The target is a rhodanese-like domain-containing protein from the Asgard group of archaea, and the sequence shown may be a single domain of it. The binding site is made mostly of loops, with part of a helix and a strand, and it mixes hydrophobic and charged side chains.

Target sequence: MSWLIEIISREDLWSKIEKGDKFKLLDVRDTPDYKREHIVGALHVLIAKMDKKNLKKLLSEDDLIITYSKDVDCPASGIAAVKLQNLGYKNVLRYRGGWQEWKNSNLPTE

The binder is an antibody Fv. Its starting sequence: VH: QVQLVQSGAEVKKPGASVKVSCKASGYTFTSYLMHWVRQAPGQGLEWMGYINIFSGKTKYNEKFKGKATMTSDTSASTAYMELSSLRSDDTAVYYCARSRLIDRYLLDYWGQGTTVTVSS VL: DIVMTQSPSTLSASVGDRVTITCKASQSISDDLAWYQQKPGKAPKLLISDASSLQSGVPSRFSGSGSGTEFTLTISSLQPDDFATYFCQQNKDNTLTFGQGTKLEIK

Backbone model:
Amino acid sequence: MSWLIEIISREDLWSKIEKGDKFKLLDVRDTPDYKREHIVGALHVLIAKMDKKNLKKLLSEDDLIITYSKDVDCPASGIAAVKLQNLGYKNVLRYRGGWQEWKNSNLPTE
Amino acid sequence: QVQLVQSGAEVKKPGASVKVSCKASGYTFTSYLMHWVRQAPGQGLEWMGYINIFSGKTKYNEKFKGKATMTSDTSASTAYMELSSLRSDDTAVYYCARSRLIDRYLLDYWGQGTTVTVSS
Amino acid sequence: DIVMTQSPSTLSASVGDRVTITCKASQSISDDLAWYQQKPGKAPKLLISDASSLQSGVPSRFSGSGSGTEFTLTISSLQPDDFATYFCQQNKDNTLTFGQGTKLEIK
Repeated sequence: MSWLIEIISREDLWSKIEKGDKFKLLDVRDTPDYKREHIVGALHVLIAKMDKKNLKKLLSEDDLIITYSKDVDCPASGIAAVKLQNLGYKNVLRYRGGWQEWKNSNLPTE
Repeated sequence: QVQLVQSGAEVKKPGASVKVSCKASGYTFTSYLMHWVRQAPGQGLEWMGYINIFSGKTKYNEKFKGKATMTSDTSASTAYMELSSLRSDDTAVYYCARSRLIDRYLLDYWGQGTTVTVSS
Repeated sequence: DIVMTQSPSTLSASVGDRVTITCKASQSISDDLAWYQQKPGKAPKLLISDASSLQSGVPSRFSGSGSGTEFTLTISSLQPDDFATYFCQQNKDNTLTFGQGTKLEIK
């Protein structure tokens, strides 16, 4: 049974970074997009590679996890968040505004 | 090539202040935290705090609140730490070191250190 | 604050020896632990992150293990370049705490 995925705003995501809150940020875009530029501190995870074995190298079950994708219309961050919940990760948020909103806001990237 | 180059050694009298600089190159300065770490002679490492270069917000180890002031100048890619009301036990090597903005604060690149000597 | 305690404070060893340095945290820090090497007159150098992940360019004779409150740094076959002081550091919260250091000296 999947729970409704809670959305985090750009402002709240940036606030967590400023405060030094502990969380994992997952970029679920295609590899070339991630390699070109991504949100500071984001880890790259392809949805097709999301399984317990691969994820345990990056995540603990009690981590706060925030997913993002290309933009507000891209469903990938939501799909990733649901998949994480089904794998037993209980603290999952979706940053729906995604890469496009972050970049357009001139917030820090890598 | 990531580099952090600190200002030169300082000799100060008790009651004075000192401002140490740390010039960054080889990376996007505003995308990282800058930490300061001190090491008294023959002693271990002691974290003093950090500045978020993008926002200017700081976090201090409680021990150094009121003693240390951390600032930055983004146009010069330089972080600063000022120590006020110097005492002889402030004699130490002071390092700047960077970390990523999120998740784990790993100090992956360090400046060469600045020796501050406080003596009468 | 989380207190990090290293043992031993000083370790004398010979080239080729296997050495182990221990770090204990006053409360659980999961695997949020780093190890640094510092040679005399130089800045510390990051060796290991996340308790066990070697940084790029660090020789494979270095390894880290542990989680929770107890962690170890192991050098499998000591080389002359390895005589230094080693520090552990927790990064579980947004304050950083170092262990007091372990000086590794030539016997």

Numbering runs sequentially along each chain, without an antibody numbering scheme. All structures and binding outcomes here come from computation, and none has been measured.

In the starting model, heavy-chain L101 and I102 of CDR-H3 rest on a hydrophobic surface formed by target I17, F23, L25, V40, G41 and P108. In CDR-H2, heavy-chain F54 covers target W14, L107 and P108, while heavy-chain K57 forms a salt bridge with target E18. CDR-L3 meets target K19, G20 and K22. Each trial makes one or more swaps in the parent sequence, meaning the best design so far.

Trial 1 is heavy-chain S31→H + R104→P. With these swaps installed, the binder is predicted to be far superior to the starting design. Heavy-chain H31 in CDR-H1 keeps the serine's hydrogen bond to the backbone of target T109 and adds packing against target P108. In CDR-H3, the arginine only grazes target K22, whereas the proline sits against target G20. Heavy-chain Y50 and K59 gain hydrogen bonds to the target backbone from E18 to G20, although heavy-chain R100 leaves target G41 and light-chain N94 loses its bond to target K19. Proline may stiffen the loop in a useful shape, but the effects of the two swaps cannot be separated. Both are carried forward.

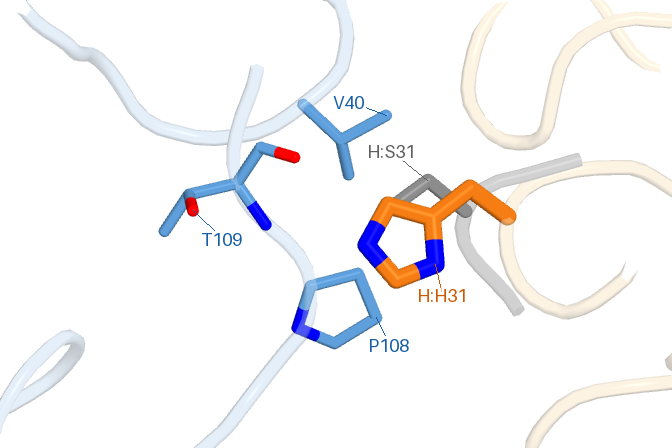
Heavy-chain S31→H, with the old side chain in gray, the new one in orange, and target V40, P108 and T109 in blue. Throughout, dashed lines are the polar contacts of just the one model drawn; the text follows the consensus of the predictions, so the two can differ.

Trial 2 is heavy-chain H31→L + light-chain N94→S. Predicted affinity declines from that of the parent sequence. The leucine packs against target V40, P108, T109 and E110, but its side chain cannot replace the histidine's hydrogen bond to the target backbone. In CDR-L3, the shorter serine gives up faint contact with target G20, D21 and K22. Either loss could outweigh the added packing, and neither swap is kept.

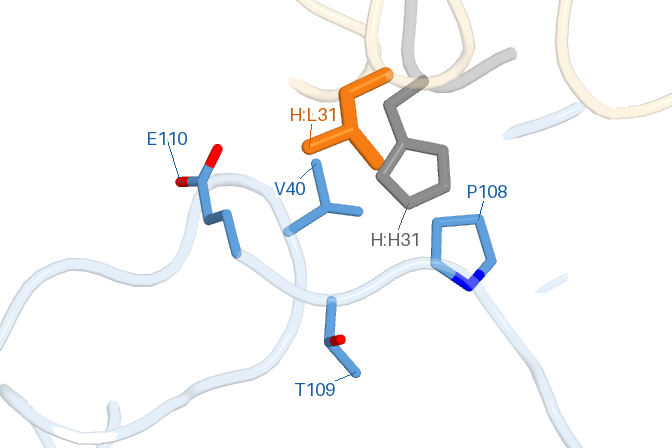
Heavy-chain H31→L beside target V40, P108, T109 and E110.

Trial 3 is heavy-chain P104→R + light-chain N91→S. In simulations of the complex, this variant is predicted to bind far less favorably than the parent sequence. The proline's packing on target G20 and the asparagine's hydrogen bonds to target K22 disappear, and neither replacement finds a lasting contact. The bonds that heavy-chain Y50 and K59 gain in trial 1 vanish too. Their coming and going with the proline suggests that it helps position the binder, although a second swap is present both times. The parent sequence stands.

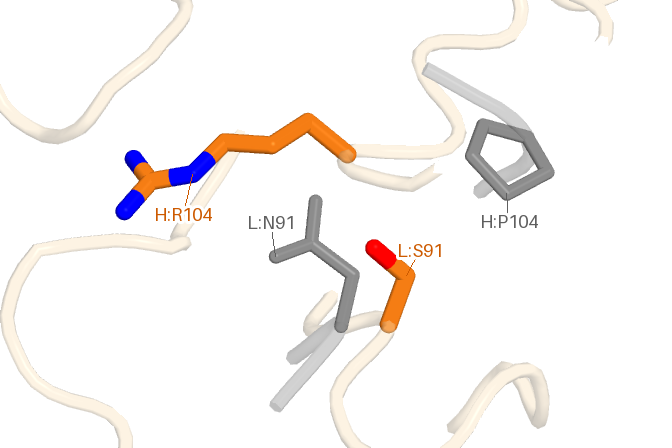
Heavy-chain P104→R + light-chain N91→S, with the old binder laid onto the new pose and no target residue near enough to draw.

Trial 4 is heavy-chain Y50→N + K57→E + L101→M. The resulting binder is expected to be far inferior, and it is dropped. The model cannot place it reliably, so only the old contacts offer clues. Asparagine is probably too short to reach the target backbone as the tyrosine does, glutamate puts a negative charge where lysine pairs with target E18, and methionine replaces a leucine seated on target I17, V40 and P108. Any of these could contribute.

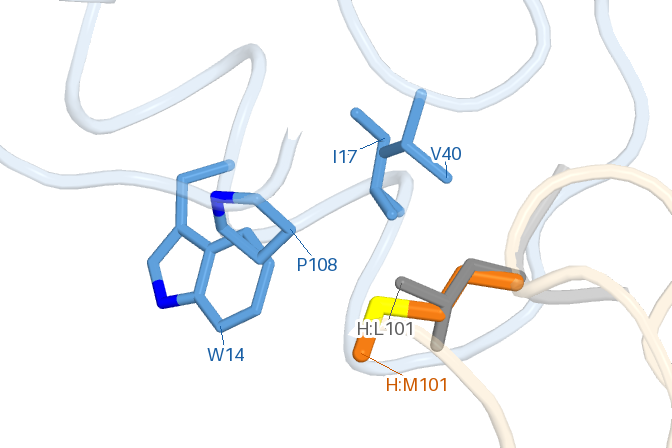
Heavy-chain L101→M with target W14, I17, V40 and P108.

Trial 5 is heavy-chain N52→L. Computed affinity improves over the parent sequence. This CDR-H2 asparagine only brushes target W14, I17 and E18, while leucine packs against target W14 and E18. A nonpolar side chain plausibly suits the tryptophan ring and the methylene groups of the glutamate better than an amide does. The gain belongs to this single swap, which joins the parent sequence.

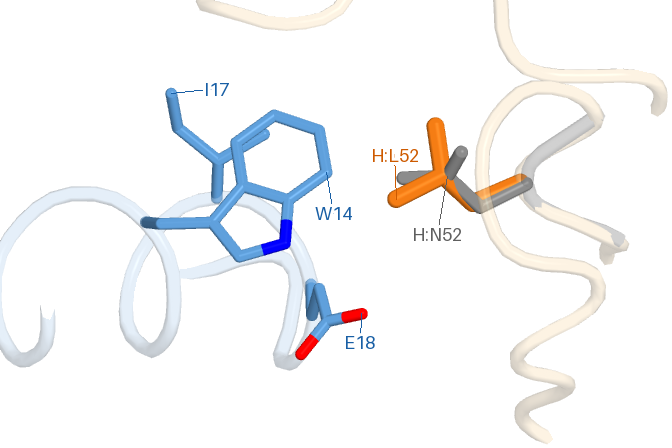
Heavy-chain N52→L next to target W14, I17 and E18.

Trial 6 is heavy-chain D103→R. In the modelled complex, the variant binds far less favorably than the parent sequence. The CDR-H3 aspartate makes only glancing contact with target K22, and the arginine settles on no partner. Heavy-chain Y50 also loses its bonds to the backbone of target K19 and G20, and heavy-chain K59 loses its bond to target K19. Reversing the charge near a target lysine may cause repulsion that shifts the binder, so a residue with little direct contact can still matter. Aspartate stays.

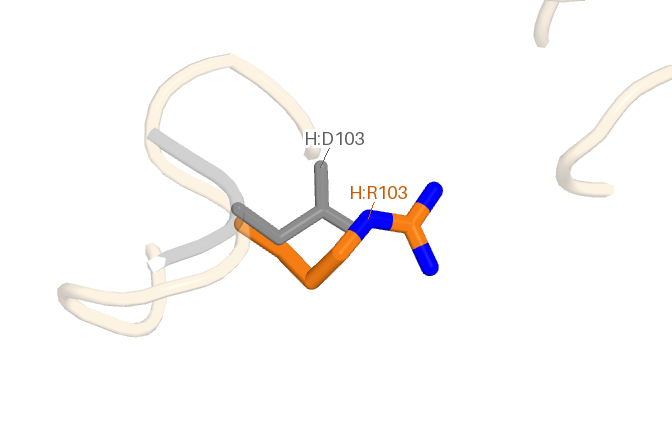
Heavy-chain D103→R, with the old binder overlaid on the new pose and no target residue within drawing distance.

Trial 7 is heavy-chain L33→F + heavy-chain I102→L + light-chain S30→K. With all three in place, the binder is predicted to be superior. Heavy-chain F33 lightly touches target I17, E18 and G20, where the old leucine has no stable contact. Heavy-chain L102 retains packing on target I17, F23 and G41 and adds target L25. In CDR-L1, light-chain K30 turns a hydrogen bond with target D62 into a salt bridge, while light-chain K92 loses its own bridge to that residue and heavy-chain K59 loses its bond to target K19. Fuller packing and the new charge pairing are both plausible causes. All three swaps are carried forward.

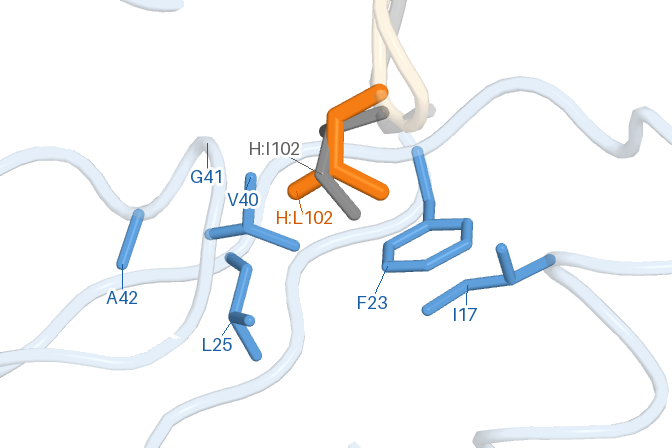
Heavy-chain I102→L among target I17, F23, L25, V40, G41 and A42.

Trial 8 is heavy-chain L101→W + heavy-chain L102→M + light-chain N94→Y. Modelled affinity falls below that of the parent sequence. The tryptophan adds target W14 to the leucine's contacts, the methionine trades packing on target I17 for a backbone-to-backbone bond with target F23, and the tyrosine engages target G20 and D21. Other contacts appear too, including a salt bridge from heavy-chain D103 to target K22. However, heavy-chain Y105 loses its bond to target G20 and its packing on target K22, and light-chain N91 loses its backbone bond to that lysine. The added bulk may disturb the fit around this target loop. The swaps are discarded.

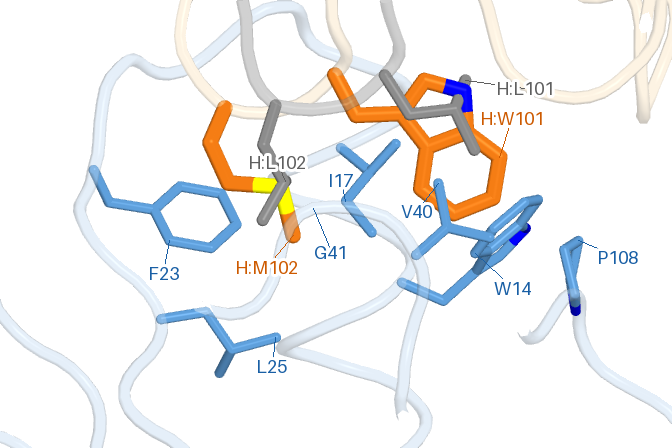
Heavy-chain L101→W + L102→M with target W14, I17, F23, L25, V40, G41 and P108.

Trial 9 is heavy-chain Y50→S + F54→W + Y105→Q. In simulations, this variant is predicted to bind less favorably than the parent sequence, which is retained. The tryptophan extends the phenylalanine's packing to target N106, and light-chain D32 gains packing on target K22. The serine loses the tyrosine's hydrogen bonds to the backbone of target E18, K19 and G20. The glutamine still bonds to target G20 but no longer packs on it or on target K22. Removing the two tyrosines probably costs more than the new contacts return.

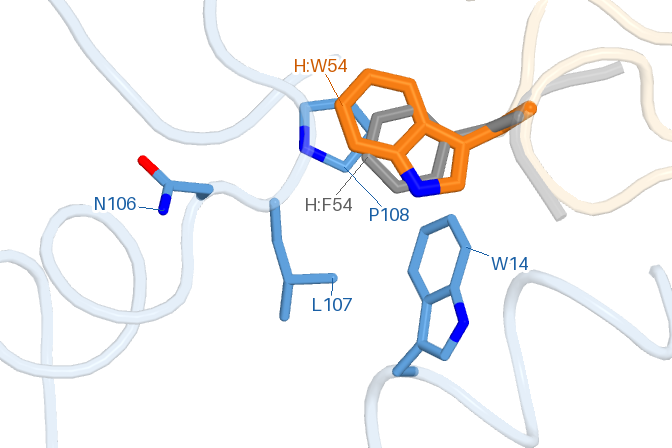
Heavy-chain F54→W beside target W14, N106, L107 and P108.

Trial 10 is heavy-chain Y105→H. With histidine installed, the binder is expected to be roughly equivalent. The smaller ring preserves the bond to the backbone of target G20 and the packing on target K22. Packing on target G20 goes, while light-chain N94 gains a bond to the backbone of target K19. Either polar ring appears to serve, and the parent sequence keeps tyrosine.

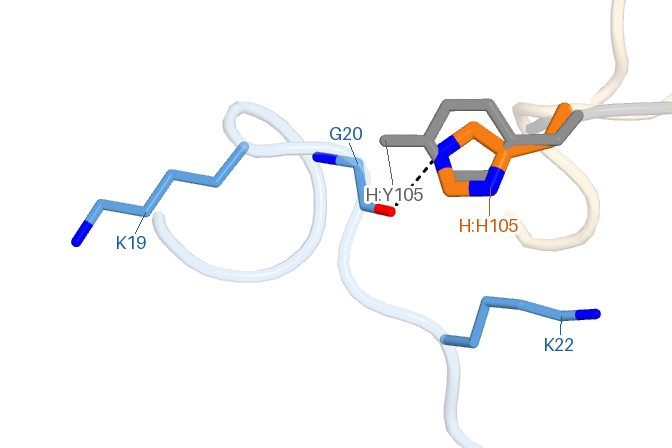
Heavy-chain Y105→H with target K19, G20 and K22.

Trial 11 is heavy-chain Y50→E + S55→Y + L101→W. Predicted affinity drops steeply from the parent sequence, and no dependable pose emerges. The swaps remove the tyrosine that bonds to the target backbone and the serine that bonds to target E18, and they enlarge the side chain facing target I17, V40 and P108. Crowding, or a new negative charge near target E18, could be responsible. None is kept.

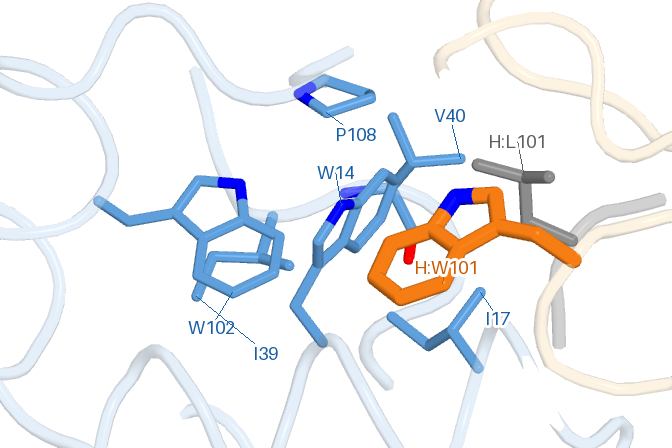
Heavy-chain L101→W with target W14, I17, I39, V40, W102 and P108.

Trial 12 is light-chain D32→Q. In the computed complex, the variant binds about as favorably as the parent sequence. The CDR-L1 salt bridge to target K22 gives way to a passing touch from the neutral glutamine. This bridge seems to add little, perhaps because water solvates the separated charges nearly as well. The parent sequence is unchanged.

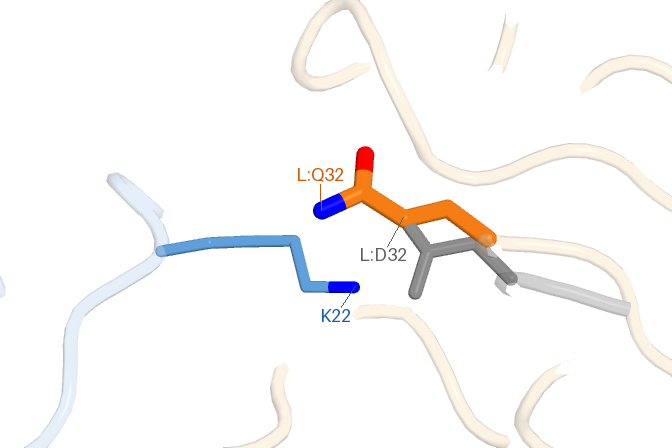
Light-chain D32→Q beside target K22.

Trial 13 is heavy-chain F54→R + heavy-chain L101→I + light-chain K30→Y. With these swaps, the binder is predicted to be far inferior. The arginine and isoleucine keep their predecessors' packing partners, and the arginine adds a bond to the backbone of target N106. The tyrosine replaces the salt bridge to target D62 with a hydrogen bond and packing, and heavy-chain R100 gains a bridge to target E110. These contacts do not explain so large a decline, though burying a charge against target W14, L107 and P108 is one possible cost. The parent sequence stands.

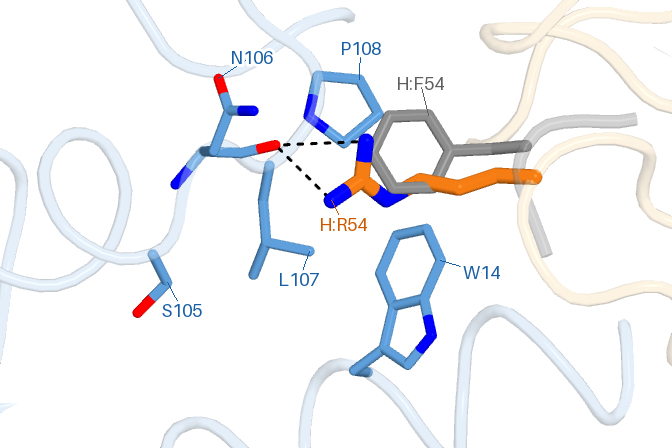
Heavy-chain F54→R with target W14, S105, N106, L107 and P108.

Trial 14 is light-chain N91→G. Computed affinity shows no real departure from the parent sequence. Glycine loses the asparagine's hydrogen bonds to target K22 and only skims that residue, while light-chain N94 gains a bond to target D21. The lost bonds appear dispensable or compensated, which lends support to the proline's role in trial 3. Asparagine is retained.

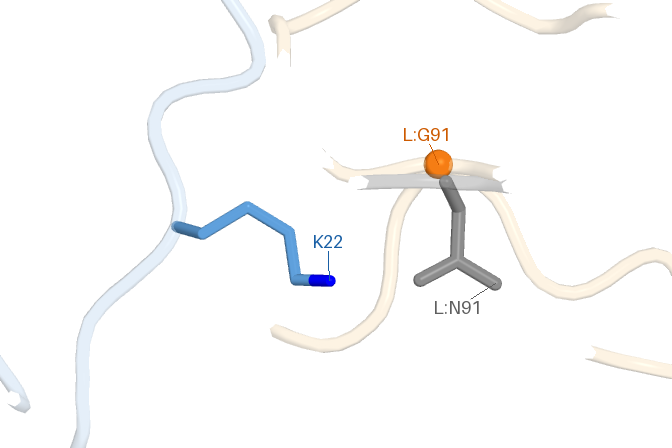
Light-chain N91→G next to target K22.

Trial 15 is heavy-chain L52→Y + heavy-chain S55→Y + light-chain N91→H. In simulations, the variant is predicted to bind far less favorably than the parent sequence, and its placement is uncertain. Two large rings replace the leucine on target W14 and E18 and the serine bonded to target E18, which may overcrowd CDR-H2. The histidine, replacing a partner of target K22, could also contribute. The swaps are dropped.

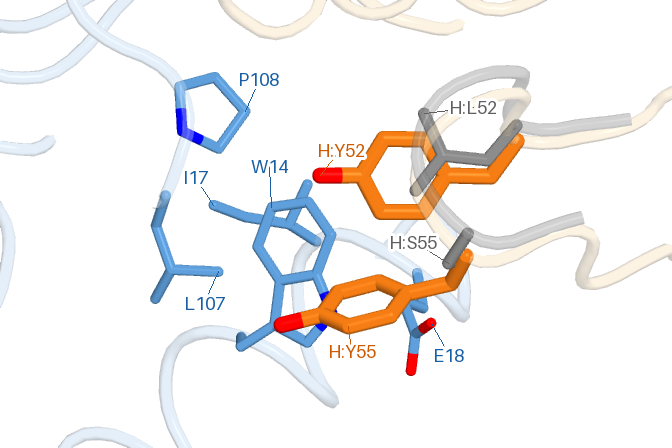
Heavy-chain L52→Y + S55→Y, with the variant laid onto the earlier design's pose, beside target W14, I17, E18, L107 and P108.

The best design overall comes from trial 7 and is predicted to bind far better than the starting one. It carries heavy-chain S31→H + L33→F + N52→L + I102→L + R104→P, together with light-chain S30→K, and its interface is modelled with confidence.

Final sequence: VH: QVQLVQSGAEVKKPGASVKVSCKASGYTFTHYFMHWVRQAPGQGLEWMGYILIFSGKTKYNEKFKGKATMTSDTSASTAYMELSSLRSDDTAVYYCARSRLLDPYLLDYWGQGTTVTVSS VL: DIVMTQSPSTLSASVGDRVTITCKASQSIKDDLAWYQQKPGKAPKLLISDASSLQSGVPSRFSGSGSGTEFTLTISSLQPDDFATYFCQQNKDNTLTFGQGTKLEIK

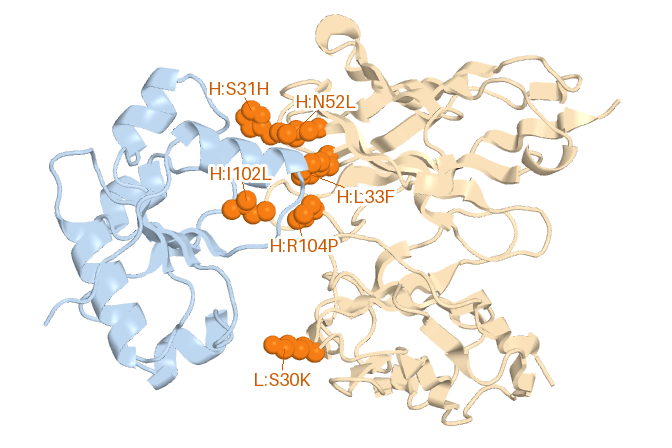
The whole final complex, with the target in pale blue, the binder in pale orange and the side chains that differ from the start as orange spheres.

Against this target, the predictions favor hydrophobic side chains that fit without added bulk. These are heavy-chain L101 and L102 on the surface around target I17, F23 and V40, heavy-chain F54 over target W14, L107 and P108, and heavy-chain L52 against target W14 and E18, the only gain traced to a single swap. They also favor hydrogen bonds to the target backbone from E18 to G20, supplied by heavy-chain Y50 and by tyrosine or histidine at heavy-chain 105, with heavy-chain D103 and P104 probably supporting the pose. At the edges, the favored design has heavy-chain H31 on target P108, a small polar heavy-chain S55 at target E18, and light-chain K30 at target D62, though none is tested alone. The bonds from light-chain D32 or N91 to target K22 can each be given up at little predicted cost.

The clearest thing to avoid is arginine at heavy-chain 103. Combined swaps also argue, less directly, against removing heavy-chain Y50, placing a charge at heavy-chain 54, or putting large rings at heavy-chain 52, 55 or 101.